A tryptophan, one residue from the end of the target chain, marked one edge of the site on acetyl-coenzyme A synthetase from Stegodyphus dumicola (possibly a single domain of the enzyme). The binder was a 117-residue nanobody, numbered here sequentially along the chain. All structures were models, and every gain, loss or tie was estimated by computation rather than measured.

Target: MQHPAVHEVAVVGAPDPLRGAKVKAYVVLQDGWEATETLVRELQQHAKRLTAPYKYPREIEFVHTLPKTFSGKVKRDILRKHAENGEGSWE

Starting nanobody: DVQLVESGGGVVQPGGSLRLSCVASGYAVRFLSVGWYRQAPGKEREKVAHISSGGQTKYADSAKGRFTISRDESKNTVYLQMNSLRPEDTAAYYCRALDIQTGGSYWGQGTLVTVSS

The predicted pose of the binder on its target:
């Protein structure tokens, strides 16, 4: 996902009651950009225009930094755990 | 290190309202994914409400329509507004911030809510 506001992004699957899973993005913003709901919608629309329809992230979270291995690879298992702890079963 | 401090608990009559506060320090709340949990005596801790860093909220079925989670970035605080309180809402309430680096959590000390006639 290329957008002037985005410094770095990682995408994982997250639980969804309707579909079983949905795409969730963790975004590190460039300096000078604010983490707002308006920006969430802009990033989603931008992704829709640049990828196949229905592959855009349905949820976006803003983080200061992404969790990475010593070699710089994003730790997607930690991002999935984070998503599950926030999105898990609700009764 | 992130620290969370809850406040606002107390004793209220059924039908009453309370507003719980979770003040974060050491990290900006707009980058935190924060949930409220509760634990009644003899029961397991359960989820009540959650707000993501992007502003999306979710609620347990027992809380929908009565409780509202929100945040105030200028005070670095997450709130739980609890309306139409019932005796079964009596519990210790805890806020939890998710740690994106480890996949673990930070927990507050808890604040006690008692709903009794």
């Amino acid at each position: 996902m290329q957008h002037p506001a985005v410094h770095e992004v990682a995408v994982v699957g997250a639980p969804d009651p309707l579909r079983g899973a949905k795409v969730k993005a963790y975004v590190v913003l460039q300096d000078g950009w604010e983490a707002t709901e308006t920006l969430v919608r802009e990033l989603q629309q931008h992704a829709k225009r640049l990828t196949a329809p229905y592959k855009y992230p349905r949820e976006i979270e803003f983080v200061h930094t992404l969790p990475k291995t010593f070699s710089g690879k994003v730790k997607r298992d930690i991002l999935r755990k984070h998503a599950e702890n926030g999105e898990g079963s609700w009764e | 290190d992130v620290q969370l401090v809850e406040s606002g608990g107390g004793v209220v009559q059924p039908g009453g309202s309370l507003r719980l506060s979770c003040v974060a320090s050491g990290y900006a709340v707009r980058f935190l994914s924060v949930g409220w949990y509760r634990q009644a005596p003899g029961k397991e801790r359960e989820k009540v409400a959650h707000i993501s860093s992007g502003g999306q909220t979710k609620y347990a079925d027992s809380a929908k329509g009565r409780f509202t989670i929100s945040r105030d970035e200028s005070k670095n605080t997450v709130y739980l507004q609890m309306n139409s309180l019932r005796p079964e809402d009596t519990a210790a309430y805890y806020c939890r911030a998710l740690d994106i680096q480890t996949g673990g959590s930070y927990w507050g000390q808890g604040t006690l809510v008692t709903v009794s006639s």

Initially, CDR1 and CDR2 lay along the target's Glu61 to His64, CDR3 met the helix carrying His82 and Asn85, and framework and CDR2 residues covered Trp90. Each mutant was made from, and compared with, the best design so far, called the reference.

The first substitution, F31L, replaced a CDR1 phenylalanine lying against the target's Phe62, Val63 and His64. Computed binding went up sharply, and the mutant became the reference. Leucine touched only His64, while the binder's Tyr37 gained a hydrogen bond to target Glu87, and its Ser52 replaced Ser53 in bonding to the Phe62 backbone. The smaller side chain may have let the nanobody seat better.

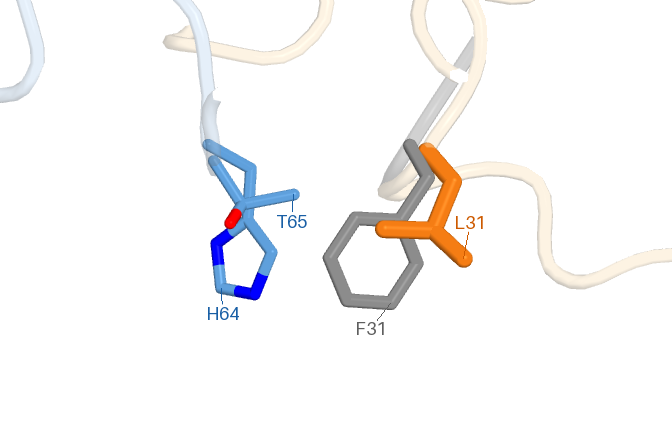
F31L near target His64 and Thr65, old binder overlaid on the new pose, with the old side chain gray, the new one orange and target residues blue. Each close-up shows one of several predicted models, with close polar atoms joined by dashes; the text follows the consensus of the predictions, so the two can differ.

In CDR3, G103R altered a glycine whose backbone hydrogen-bonded to the target's Asn85. The mutant underperformed in silico. Arginine reached target Ile78 and Lys81 and formed a salt bridge with Glu87, but the Asn85 bond vanished, as did binder Tyr37's hold on Glu87. The new contacts apparently did not repay those losses.

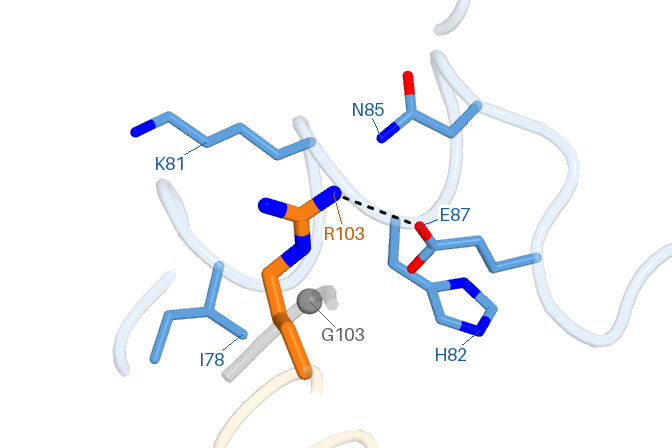
G103R with target Ile78, Lys81, His82, Asn85 and Glu87.

Gly54 in CDR2 paired backbone to backbone with the target's Phe62. With G54S, the nanobody was expected to be a much weaker binder. Serine still bonded to that backbone and touched the residue, but the backbone pairing was gone, suggesting that this close approach needed glycine.

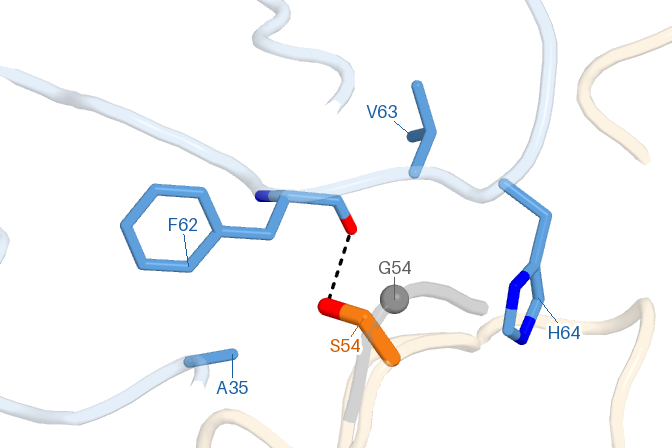
G54S with target Ala35, Phe62, Val63 and His64.

S33N enlarged a CDR1 serine that only grazed the target's Glu61 and His82. It was inferior by the score. Asparagine hydrogen-bonded to both residues, so the contacts did not explain the drop; stripping water from the amide may have cost more than the bonds returned.

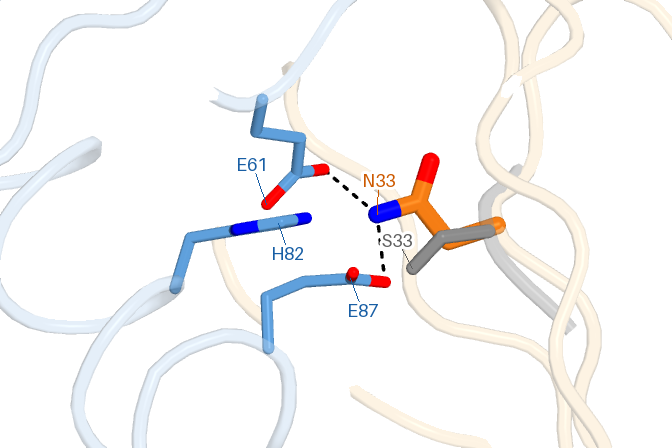
S33N with target Glu61, His82 and Glu87.

R30E reversed the charge of a CDR1 arginine resting on the target's His64. Computed binding stayed about level. Glutamate scarcely reached the histidine, so neither that contact nor the positive charge seemed important.

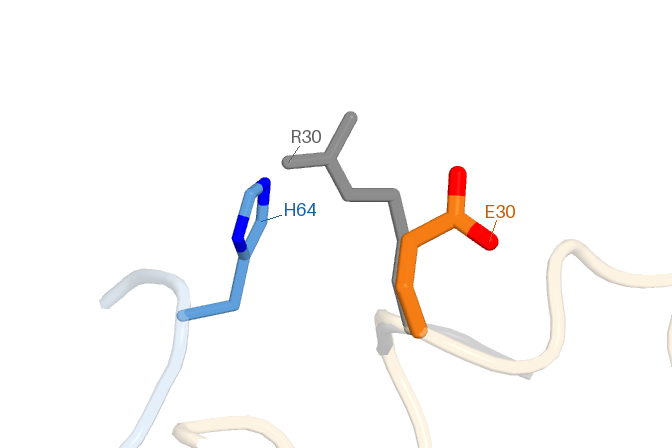
R30E beside target His64.

Thr102 of CDR3, which brushed the target's Ile78 and Lys81, was changed in T102N. The substitution was expected to reduce affinity. Asparagine just reached Ile78, and the binder's Tyr37 and Arg96 lost interactions with target Glu87. Those indirect losses perhaps outweighed new polar contacts elsewhere.

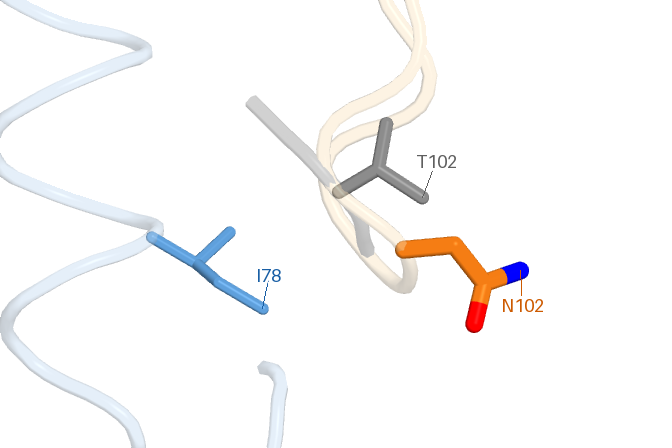
T102N beside target Ile78.

R30L put a hydrophobic residue in place of the arginine against the target's His64. The mutant tied with the reference in silico. Leucine took over the contact while the binder's Leu31 lost its own, again suggesting a tolerant position.

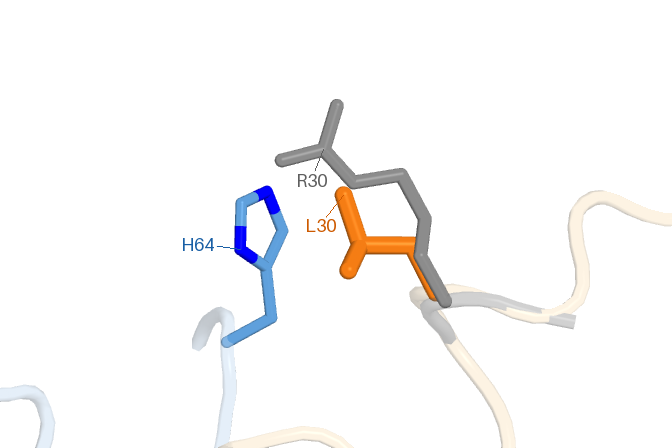
R30L beside target His64.

D99L removed a CDR3 aspartate that made only glancing contact with the target's His82. Predicted affinity was essentially unchanged. Leucine stayed equally peripheral, probably leaving its hydrophobic surface little to bury against.

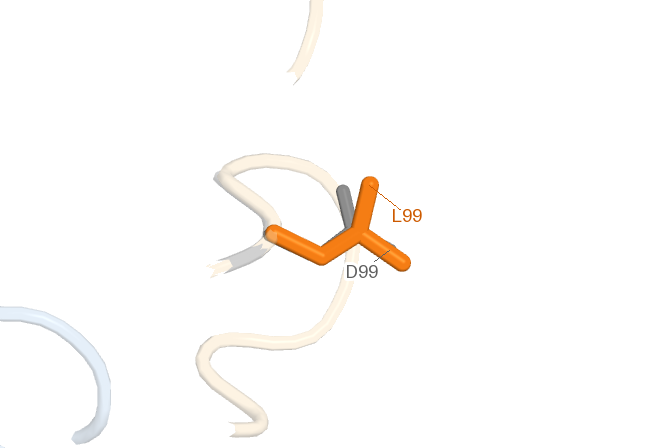
D99L, with no target residue close enough to draw.

G55L added a side chain to a CDR2 glycine that skimmed the target's Ala35 and Phe62. This mutant was expected to be a stronger binder and became the reference, carrying F31L with it. Leucine hardly touched Ala35, and binder Tyr37 lost target Glu87, so the contacts gave no explanation. A less flexible loop was one possibility.

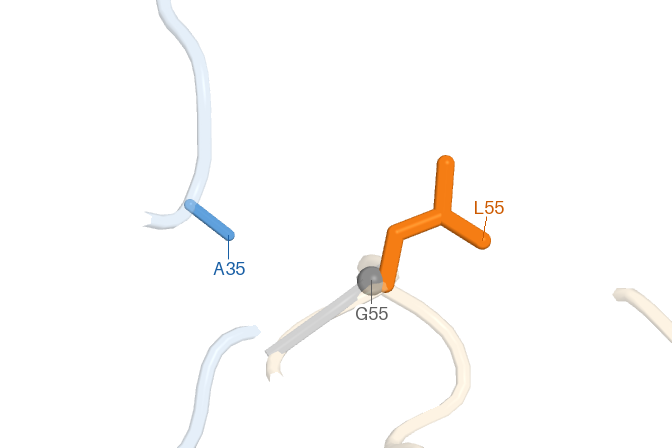
G55L beside target Ala35.

Ile100 of CDR3 sat among the target's Tyr26, Leu79 and His82. When I100Y made it aromatic, computed binding went down. Tyrosine kept Tyr26 and His82, added Val63 and hydrogen-bonded to Glu61, but lost Leu79. The flat ring probably fitted this largely hydrophobic pocket less well than a branched chain.

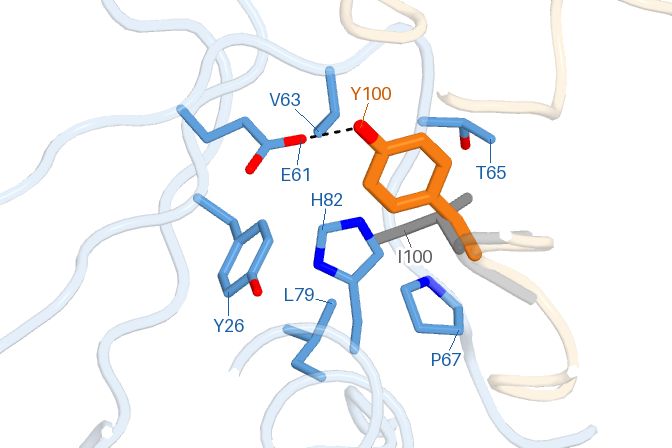
I100Y with target Tyr26, Glu61, Val63, Leu79 and His82.

R96K exchanged a CDR3 arginine that hydrogen-bonded to the backbone of the target's Asn85. The two designs were comparable by the score. Lysine retained both the bond and the charge, so little changed at the interface.

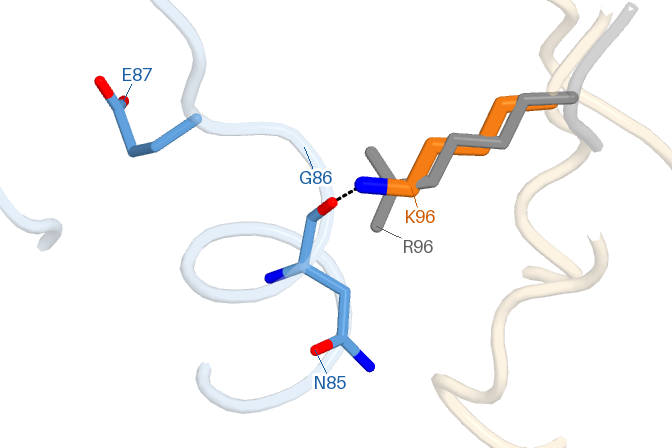
R96K with target Asn85, Gly86 and Glu87.

L31Y placed a ring where the binder's leucine touched the target's His64. The mutant underperformed badly in silico. Tyrosine spread across target Phe62, Val63 and His64, and the binder's Ser52 and Ser53 lost their bonds to the Phe62 and His64 backbones, respectively. Although Ser53 found other partners, the bulk seemed to push CDR2 into a poorer arrangement.

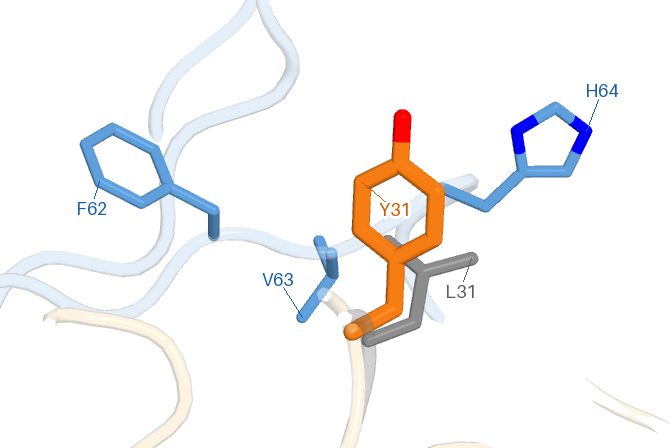
L31Y with target Phe62, Val63 and His64, old binder overlaid on the new pose.

G103V introduced a branched residue at the glycine bonded to the target's Asn85. A weaker binder was expected. Like arginine, valine contacted target Ile78 and Lys81 but gave up the backbone hydrogen bond. Two dissimilar side chains with the same effect pointed to a loop geometry that favored glycine.

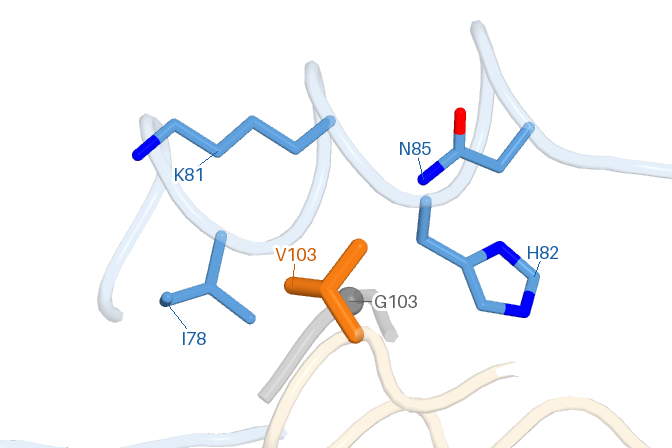
G103V with target Ile78, Lys81, His82 and Asn85.

I100V trimmed one carbon from the isoleucine contacting the target's Tyr26, Leu79 and His82. The substitution was expected to reduce affinity greatly. Valine touched Tyr26, Val63 and His82 but, like tyrosine, missed Leu79, and binder Ser52 lost target Glu61 and Phe62. The pocket appeared to need isoleucine's length as well as its shape.

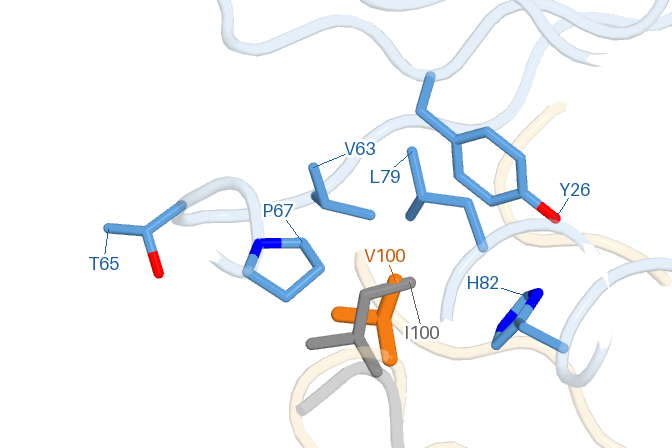
I100V with target Tyr26, Val63, Leu79 and His82.

L31F restored the original phenylalanine in place of the leucine against the target's His64. It was far inferior by the score. The ring again covered target Phe62, Val63 and His64, the pose shifted, and binder Ser52 and Ser53 lost the same backbone bonds as with tyrosine. Aromatic bulk was the likely common cause.

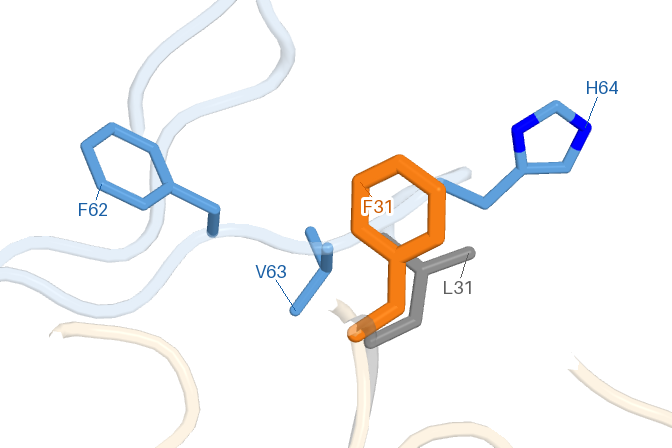
L31F with target Phe62, Val63 and His64, old binder overlaid on the new pose.

Gln56 of CDR2 lay against the target's Phe62 and hydrogen-bonded to the backbones of Ile60 and Phe62. Shortening it with Q56N sent computed binding down steeply. Asparagine kept all these contacts, leaving the drop unexplained, though a shorter arm might have made them only under strain.

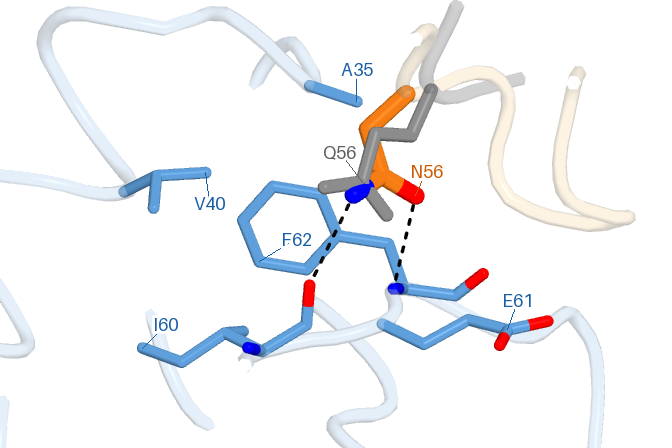
Q56N with target Ala35, Val40, Ile60, Glu61 and Phe62.

R96N substituted a short, neutral residue for the arginine bonded to the target's Asn85 backbone. The mutant performed much like the reference in silico. Asparagine made no lasting target contact, while binder Ser105 came to rest on Asn85. The charge and bond that lysine had preserved therefore looked dispensable.

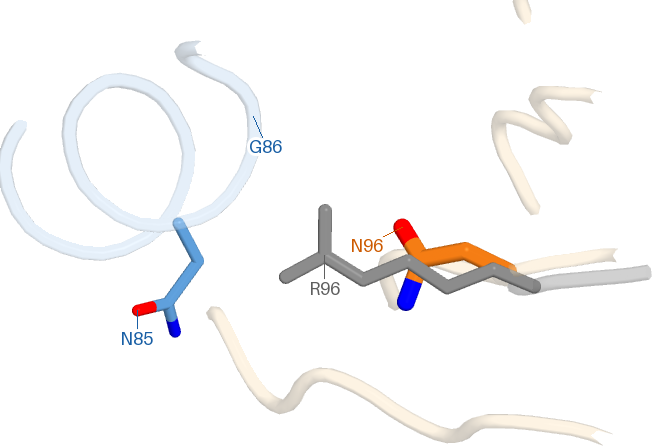
R96N with target Asn85 and Gly86.

G104E put an acid at a CDR3 glycine that lightly touched the target's Lys81 and Asn85. It was expected to enhance affinity, and the mutant became the reference. Glutamate formed a salt bridge with Lys81, the likely source of the gain, and binder Ile100 added contact with target Val63.

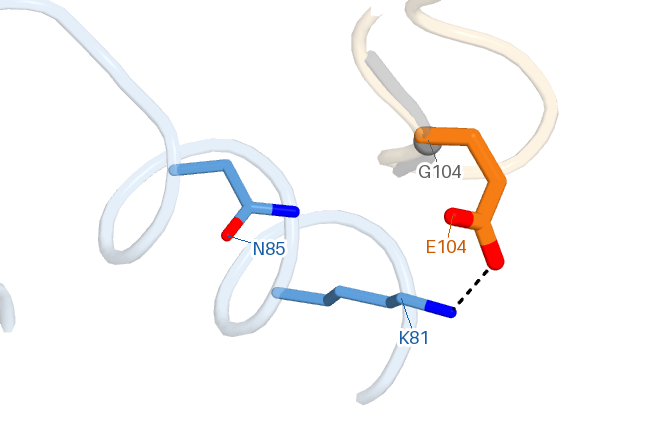
G104E with target Lys81 and Asn85.

The best design overall combined F31L, G55L and G104E. It far outperformed the starting nanobody in silico, and its interface was modelled with confidence.

Final nanobody: DVQLVESGGGVVQPGGSLRLSCVASGYAVRLLSVGWYRQAPGKEREKVAHISSGLQTKYADSAKGRFTISRDESKNTVYLQMNSLRPEDTAAYYCRALDIQTGESYWGQGTLVTVSS

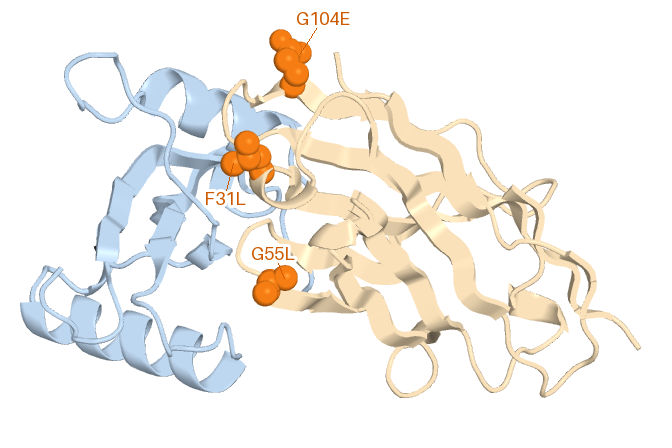
The final complex, with the target pale blue, the binder pale orange and side chains that differ from the start as orange spheres.

For this target, the predictions favored isoleucine at binder position 100, filling the pocket of target Tyr26, Val63, Leu79 and His82, and glutamate at 104, opposite target Lys81. They favored a CDR2 bonded to the target backbone from Ile60 to His64 through Ser52, Ser53, Gly54 and a full-length Gln56, with leucine at 55 and, in CDR1, at 31. Binder Tyr37, Lys47, His50 and Lys58 covered target Glu87 and Trp90, and Leu98 lay against the helix, but these were never varied. Binder positions 30, 96 and 99 tolerated the changes tried. The predictions disfavored aromatic rings at 31, tyrosine or valine at 100, replacing Gly54 or Gly103, and asparagine at 33, 56 or 102, even where a substitution added contacts.